Researcher: This site asks a binder to cover greasy strands while satisfying exposed backbone, hydroxyls and charged side chains. The target is the ATP synthase F1 epsilon subunit from Vampirovibrio, and the binder is an antibody Fv.

Target sequence: MLLKIVTPERVVVETEVESFVGKTIDGMIGIQSRHIPLVTPLTVGIMSYTQNGQKYPLAVMGGLLSTDGKQVTVLTDAAELSREIDSVRATRAKERAEAELRQLSDRREIAQAQESLARALTRLKLVNGKKG

Starting heavy and light chains: VH: QVQLQQSGAELARPGASVKLSCKATGYNFKLYLIQWVKQRPGQGMEWIGAIVPLLDTTRYTQKFKGKATLTADKSSSTAFMQLRSLASEDSAVYYCARALSLSSSFGLSYWGQGTTLTVSS VL: QAVVTQESALTTSPGETVTLTCRSSTGAVEGLKYVNWVQEKPDHLFTGLIGGTSKRVPGVPARFSGSLIGDKAALTITGAQTEDEAIYFCALLYNTFWVFGGGTKLTVL

Folding the sequences together gives this model.
């Protein structure tokens, strides 16, 4: 099935895949060929697609997943493959968000800083990988 | 600046159809879900459904299946809602709305000004 | 059949902090994670205030904040102003469709 991952700036992924695994508020969801039609929100997290028996992780910063069983489309503000992540910049973004959280007493600003931290941690997790 | 400009007030007879429009400016129209809401005096707010313009994929609340048809014209950045077999209970103000961002793609943050539909015999 | 419940009316004074709540008939709102707050002023003027439970829409005054309190969603107005007199709706996302509360009429004396 065709996987298409699109941001306002670019098409991040457009390729044939065996499956896509996304993260929703209810947990992980797997999409394969002939999946029933579906439109669902996605949360921030590491998602993946399988191609030629190999699993390719990517960071997706929330968004929407739509499938008709022939194509899966992800619309998001940001999606990044591991080769695209600058670990120095991601570490600096994490440090900035943590510093902001230490200084904030206002509940409204804390929520924004927590989201910035979650995005940075997701990028770092993708780059560093998981040791099994 | 995100703007949703809706078509003007409509007067219709029972049994007719009407097509309401929602013209979007200030963003990449095809990527954002456009959602439609009905408000009747004293009846509160009802979510009708949504369309993904890039894909023409639609979702409807059960009550509005068969009543409403959502479409989008990407070249004019305009979403449409056709209401068929009009009856007095279809008299309402209809709004289109968009999310704040793609990350919260189902949100109801930017609203059109509303289109008043009056169905009278 | 999900029902979203809000206070029917609240009264406050300029400068006071007031909190509006939004409850789901299906359980804790925490599990839904998508709450929107919308303001209706006279003549059907709708303005989105809060999306994604806590994110202010650009241009919305900082006195408006969204949060989860216990099993409910909350909209807090810190230092209410006379112009905040309006009807406030919450909407909760159930799977892929929204259900609106009945609205809270806020009076600012």
């Amino acid at each position: 099935m065709l996987l298409k991952i699109v941001t306002p700036e670019r098409v991040v992924v457009e390729t044939e895949v065996e499956s896509f695994v996304g993260k929703t508020i209810d947990g992980m969801i797997g999409i394969q060929s002939r999946h029933i039609p579906l439109v669902t929100p996605l949360t921030v997290g590491i998602m993946s697609y399988t191609q030629n028996g190999q699993k390719y992780p990517l960071a997706v910063m929330g968004g929407l997943l739509s499938t008709d069983g022939k194509q899966v489309t992800v619309l998001t503000d940001a999606a990044e493959l591991s080769r695209e992540i600058d670990s120095v910049r991601a570490t600096r973004a994490k440090e900035r968000a943590e510093a902001e959280l230490r200084q904030l007493s206002d509940r409204r600003e804390i929520a924004q800083a927590q989201e910035s931290l979650a995005r940075a941690l997701t990028r770092l997790k993708l780059v560093n990988g998981k040791k099994g | 600046q995100v703007q949703l400009q809706q078509s003007g007030a409509e007067l219709a007879r029972p049994g007719a159809s009407v097509k309401l429009s929602c013209k979007a400016t200030g963003y990449n129209f095809k990527l954002y879900l456009i959602q439609w809401v009905k408000q009747r005096p004293g009846q509160g707010m009802e979510w009708i459904g949504a369309i993904v313009p890039l894909l023409d994929t639609t979702r409807y609340t059960q009550k509005f299946k068969g009543k409403a048809t959502l479409t989008a014209d990407k070249s004019s950045s305009t979403a449409f809602m056709q209401l068929r077999s009009l009856a007095s209970e279809d008299s309402a103000v209809y709004y289109c709305a968009r999310a704040l961002s793609l990350s919260s793609s189902f949100g109801l943050s930017y609203w059109g000004q509303g289109t008043t539909l009056t169905v009278s015999s | 059949q999900a029902v979203v419940t809000q206070e029917s009316a609240l009264t406050t004074s300029p400068g006071e902090t007031v909190t509006l709540t939004c409850r789901s008939s299906t359980g804790a709102v925490e599990g839904l994670k998508y709450v929107n707050w919308v303001q209706e002023k006279p003549d059907h003027l709708f303005t989105g205030l809060i999306g994604g439970t806590s994110k202010r829409v650009p241009g919305v005054p900082a006195r408006f904040s969204g949060s989860l309190i216990g099993d409910k969603a909350a909209l807090t107005i810190t230092g209410a102003q006379t112009e905040d007199e309006a009807i406030y709706f919450c909407a909760l996302l159930y799977n892929t469709f929204w259900v609106f509360g009945g609205g809270t009429k806020l009076t600012v004396l």

Modeller: All structures and binding changes here are computed, not measured. Numbering is sequential along each chain. Binder residues are marked heavy or light; all others are the target's.

Researcher: Would heavy L102→F + heavy F106→Y + light R56→H bind better or worse than the start?

Modeller: Far worse, the prediction says. In CDR-H3, heavy L102 originally rests against target P8, T76 and D77, and heavy F106 covers V39, T40, P41 and L64. Light R56 only grazes R108. The variant has no reliable placement, so the cause is unclear.

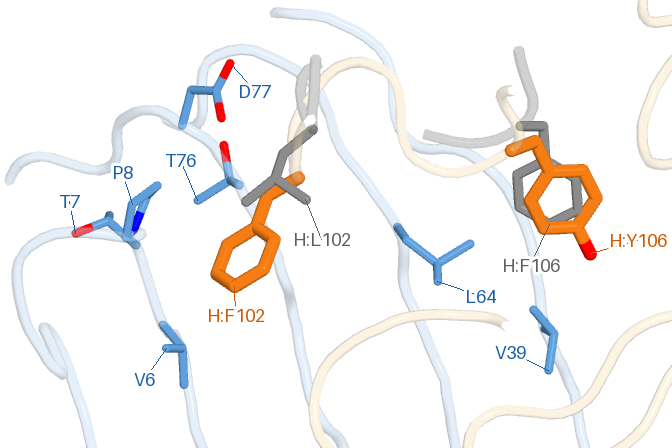
Heavy L102→F and heavy F106→Y near target P8, V39, L64 and D77, with old side chains gray, new ones orange and target residues blue. The close-ups each come from a single predicted structure, whose polar contacts are dashed; the text counts only contacts that most of the models share.

Researcher: Does heavy L102→F + heavy S103→L favour or disfavour binding?

Modeller: It strongly disfavours predicted binding, again without a trustworthy structure. Heavy S103 hydrogen-bonds to target D77 and the M61 backbone. Leucine lacks that hydroxyl, though the phenylalanine could also be responsible.

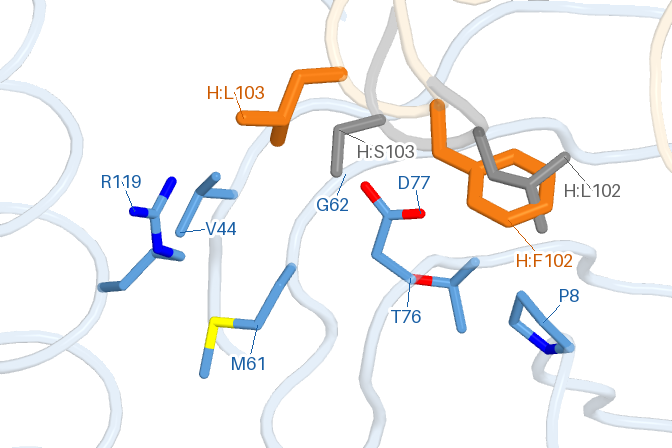
Heavy L102→F and heavy S103→L near target P8, M61 and D77.

Researcher: Does heavy L33→F + heavy L55→H make the binder stick better?

Modeller: No, modelled binding worsens. In CDR-H1, heavy F33 reaches target V39 and L64, where leucine just brushed L64. In CDR-H2, heavy H55 keeps the contact with T73. These contacts don't explain the decline.

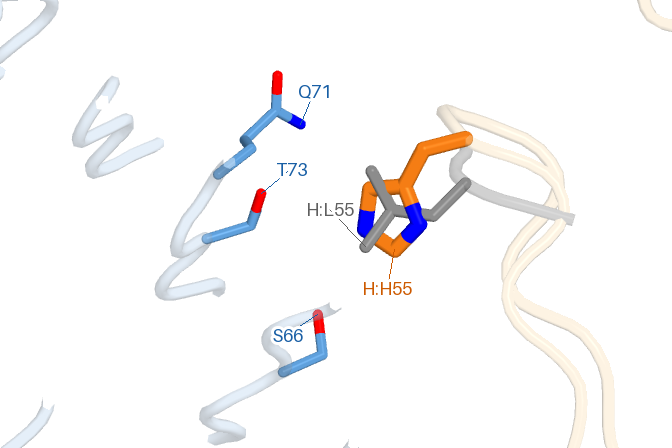
Heavy L55→H beside target S66, Q71 and T73.

Researcher: Does heavy N28→S + light L32→Y + light S54→Y weaken or strengthen binding?

Modeller: Neither; the prediction holds about steady. Light Y54 gains a hydrogen bond to target R107 and leans on A111. The other substitutions shed faint contacts with P8 and I25, and heavy T57 leaves V39. The start remains the running best.

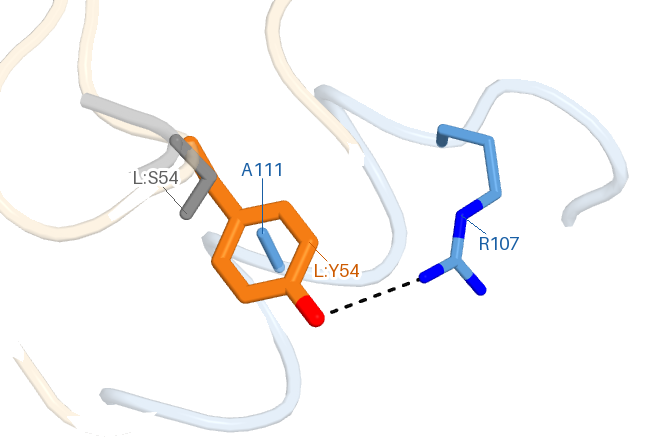
Light S54→Y beside target R107 and A111.

Researcher: Any benefit from heavy L31→D + heavy S105→Y?

Modeller: None; it is a large predicted liability, with no dependable pose. Heavy L31 originally touches target P8, while heavy S105 nestles against G63 and L64, bonding to the G63 backbone. Charge beside the proline or a ring in serine's place might be unwelcome.

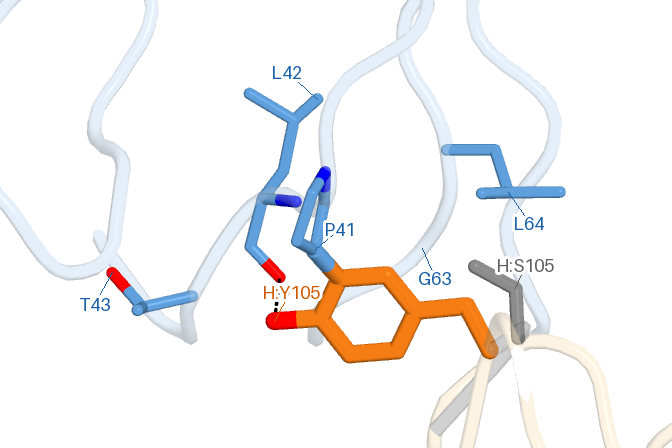
Heavy S105→Y near target P41, G63 and L64.

Researcher: How does heavy T57→V + light K55→N compare with the running best?

Modeller: It is predicted to bind better and becomes the running best. Yet heavy V57 only skims target V39 and S66, where threonine sat against V39, and light N55 gives up the salt bridge to E115. The contacts leave the gain unexplained.

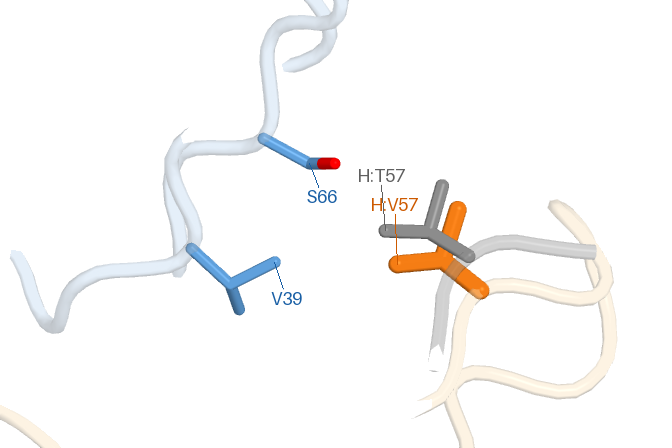
Heavy T57→V beside target V39 and S66.

Researcher: What does heavy L55→T + light N55→K + light T96→S do for binding?

Modeller: It favours binding in the model, and all three carry forward. Heavy T55 keeps target T73 and adds a hydrogen bond to S66. Light K55 restores the E115 salt bridge, and light S96, in CDR-L3, hydrogen-bonds to T40 where threonine merely touched it. Heavy V52 and V57 also settle against V39. Better polar pairing plausibly helps, but no substitution earns sole credit.

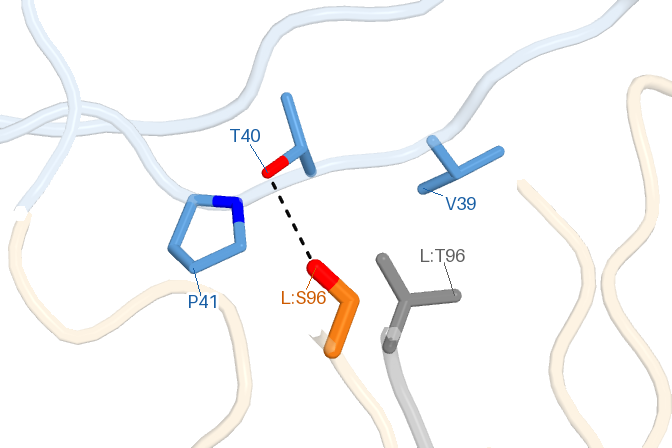
Light T96→S beside target V39, T40 and P41.

Researcher: Does heavy S103→F + light S96→F improve the grip?

Modeller: No, predicted binding falls sharply. Heavy F103 meets target V44, M61 and E115, but serine's side-chain bonds to M61 and D77 are gone. Light F96 lies against T40 and P41 without the hydrogen bond. Added surface seems a poor exchange for those hydroxyls.

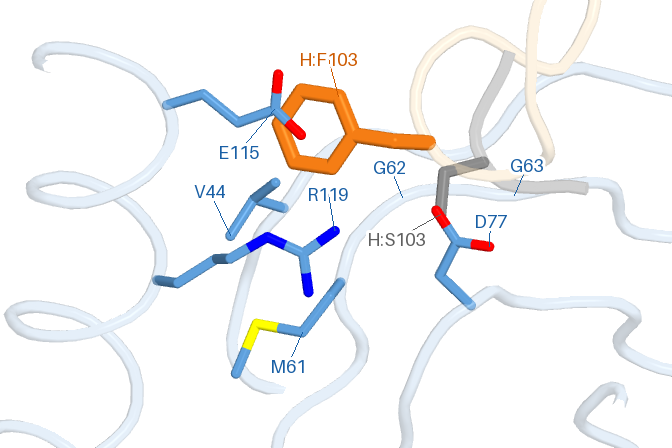
Heavy S103→F among target V44, M61, D77 and E115.

Researcher: Is binding weaker or stronger with heavy L102→K + light S96→M?

Modeller: Much weaker, as computed. Heavy K102 lies along target P8, L75 and T76 but loses the backbone bond to D77, and forms no salt bridge there. Light M96 touches T40 and P41, again forfeiting serine's hydrogen bond. Either loss could matter.

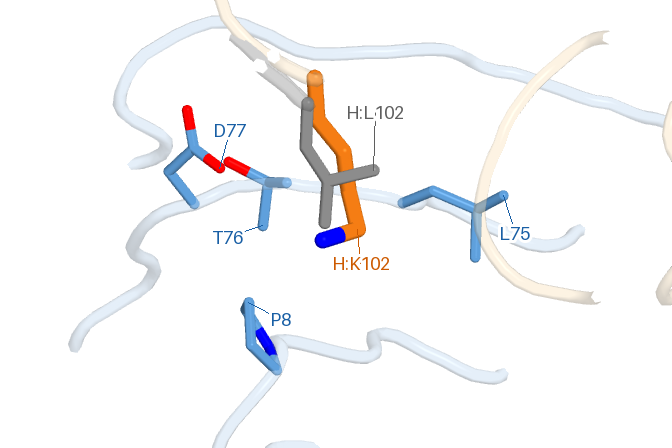
Heavy L102→K among target P8, L75, T76 and D77.

Researcher: Anything gained from heavy T58→D + light L93→G?

Modeller: No, it is a predicted liability. Light contacts with target V39 and P41 disappear. Heavy R59 gains a bond to the V39 backbone, but heavy V52 leaves L64 and heavy F106 leaves T40. These peripheral residues may support their neighbours.

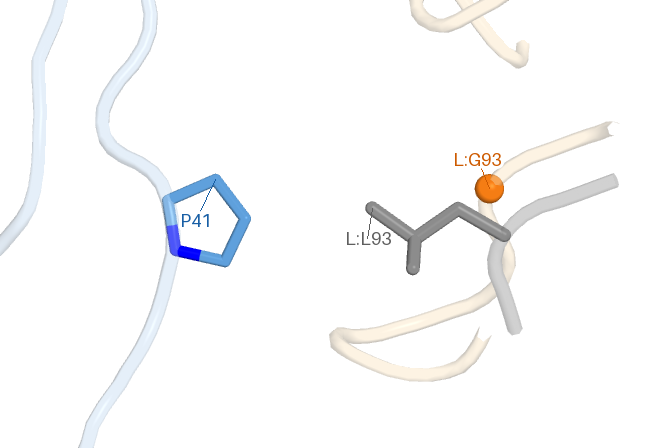
Light L93→G beside target P41.

Researcher: Would heavy G107→D + light L32→K bind better or worse?

Modeller: Better by prediction, making this the running best. Neither glycine nor aspartate at heavy 107 holds a target contact, and light K32, in CDR-L1, only brushes I25, where leucine had no lasting contact. Elsewhere, heavy L33 meets L64 and light S96 adds a bond to the V39 backbone. The effect may be indirect, through loop positioning.

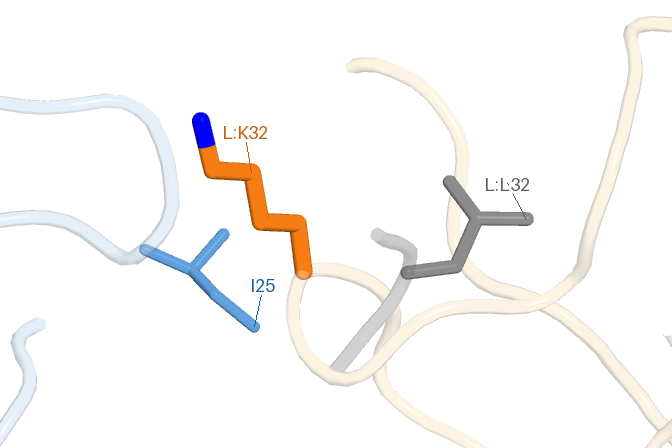
Light L32→K near target I25, with the old binder laid onto the new pose.

Researcher: Is heavy T55→D + heavy S105→D favourable or unfavourable?

Modeller: Unfavourable for modelled binding. Heavy D55 hydrogen-bonds to target S66 and T73, but heavy D105 abandons G63 and L64, and heavy S103 loses its backbone bond to G63. A carboxylate probably suits that backbone and greasy surface poorly.

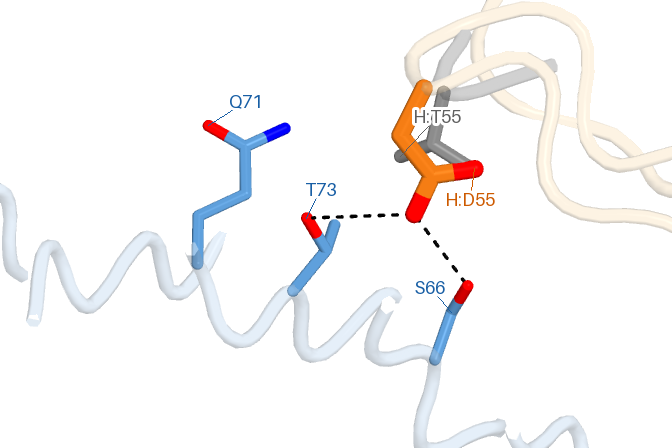
Heavy T55→D beside target S66, Q71 and T73.

Researcher: Does heavy S105→L + light S96→L help it stick?

Modeller: No, the expected binding is far worse. Heavy L105 also disengages from target G63 and L64, while heavy S103 loses bonds to M61 and G63. Light L96 trades hydrogen bonds to V39 and T40 for simple contact with T40 and P41. Bulk may prevent the loops from seating.

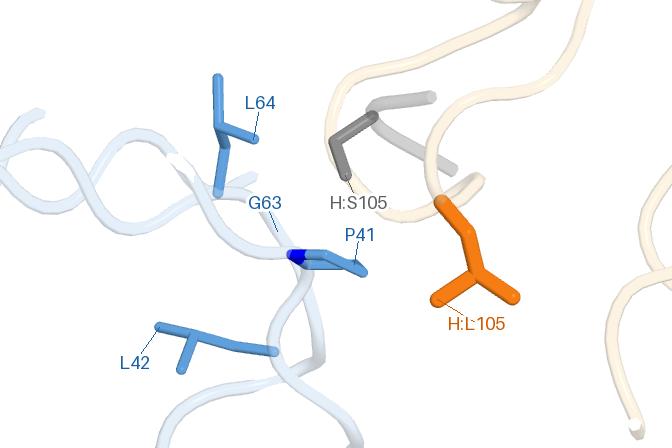
Heavy S105→L near target P41, G63 and L64.

Researcher: Does heavy L102→R + heavy F106→L weaken or strengthen it?

Modeller: It greatly weakens predicted binding. Heavy R102 gains a salt bridge to target D77 and bonds to the G63 and T76 backbones. However, heavy L106 keeps only P41 and L64, heavy V52 leaves V39 and L64, and heavy T55 releases S66. The new polar contacts apparently cannot offset the lost coverage.

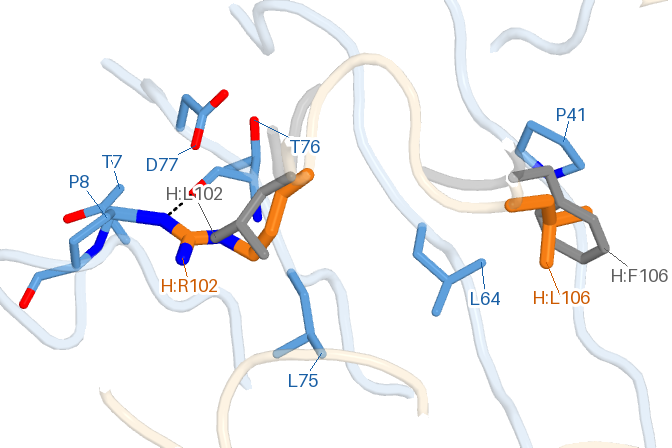
Heavy L102→R and heavy F106→L among target P8, P41, L64 and D77.

Researcher: Any benefit from heavy S105→G + light R56→A?

Modeller: Little predicted benefit or harm, so the running best stays. Heavy G105 loses the hydrogen bond to target G63 and only skims G63 and L64. Light A56 still touches R108 without the like-charge pairing, and light framework residues gain bonds to R107 and R108. The effects may cancel, or smallness at heavy 105 may matter more than the hydroxyl.

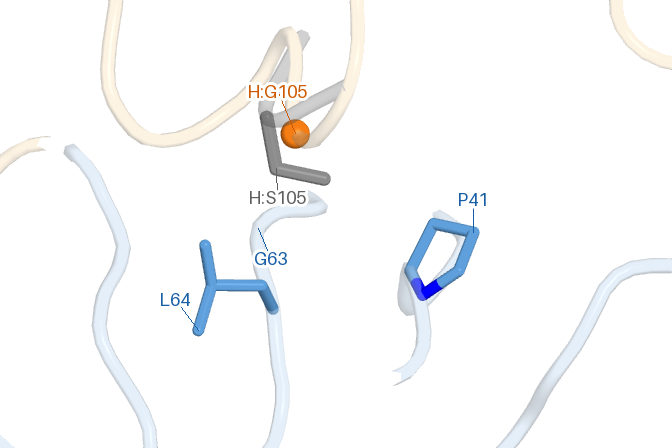
Heavy S105→G near target P41, G63 and L64.

Researcher: Where does heavy L31→P + heavy L102→F + light L93→D stand against the running best?

Modeller: Far worse in predicted binding, with no credible arrangement. The replaced leucines lay near target P8, L75 and P41. Every variant with heavy F102 has been this uncertain, suggesting the ring fits poorly, although it never appears alone.

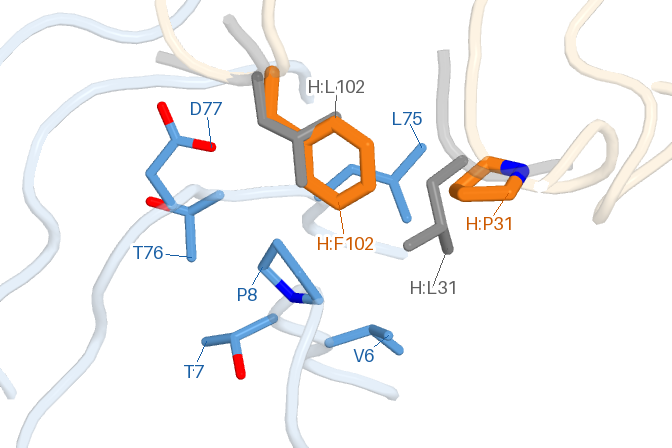
Heavy L31→P and heavy L102→F near target P8, L75 and D77.

Researcher: Does heavy L102→T + heavy S103→K favour or disfavour binding?

Modeller: It disfavours computed binding. Heavy T102 hydrogen-bonds to target D77 but leaves P8 and L75. Heavy K103 reaches a salt bridge with E115, yet sits near the like charge of R119 and loses serine's bonds to M61, G63 and D77. Heavy S101 releases D77 too.

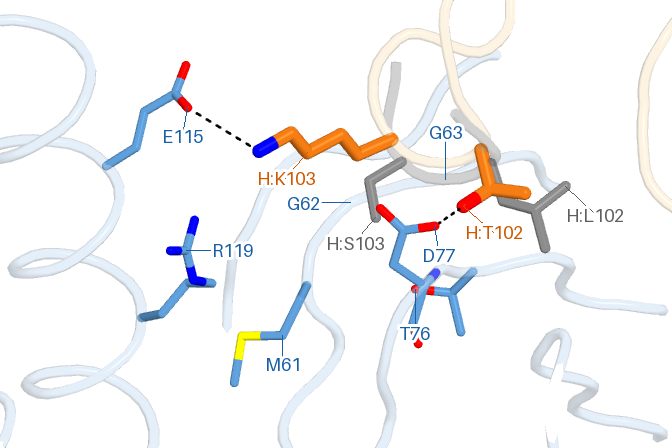
Heavy L102→T and heavy S103→K among target M61, D77, E115 and R119.

Researcher: Which design is best overall?

Modeller: The one from the eleventh step, carrying heavy L55→T + heavy T57→V + heavy G107→D + light L32→K + light T96→S. It is predicted to bind far better than the start, with a confidently modelled interface.

Final sequences: VH: QVQLQQSGAELARPGASVKLSCKATGYNFKLYLIQWVKQRPGQGMEWIGAIVPLTDVTRYTQKFKGKATLTADKSSSTAFMQLRSLASEDSAVYYCARALSLSSSFDLSYWGQGTTLTVSS VL: QAVVTQESALTTSPGETVTLTCRSSTGAVEGKKYVNWVQEKPDHLFTGLIGGTSKRVPGVPARFSGSLIGDKAALTITGAQTEDEAIYFCALLYNSFWVFGGGTKLTVL

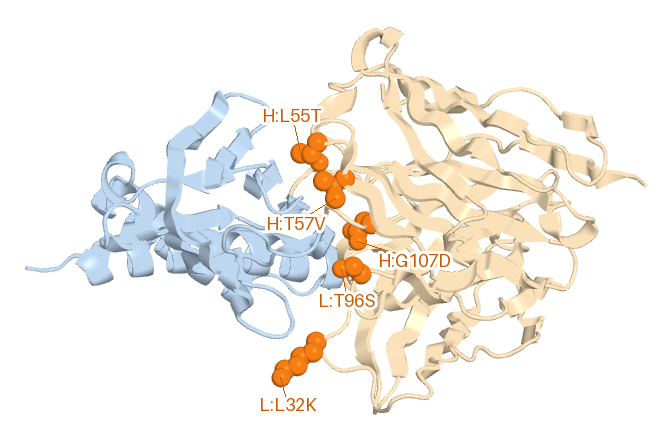
The final complex, target pale blue and binder pale orange, with side chains that differ from the start as orange spheres.

Researcher: What does this target want from a binder?

Modeller: The predictions favour a CDR-H3 that interleaves hydrophobic and small residues: heavy L102 against target P8 and L75, heavy S103 bonding to D77 and nearby backbone, a small residue at heavy 105 beside G63, and heavy F106 over V39, P41 and L64. Around it, they favour compact hydroxyls at heavy 55 and light 96, facing S66 and T40, and valines at heavy 52 and 57 by V39. Light K55 pairs with E115, though one step improves without it.

Because substitutions come in groups, each preference is an inference. The predictions argue against rings or charges at heavy 102, larger side chains at heavy 103, heavy 105 and light 96, and salt bridges gained at the expense of close fit.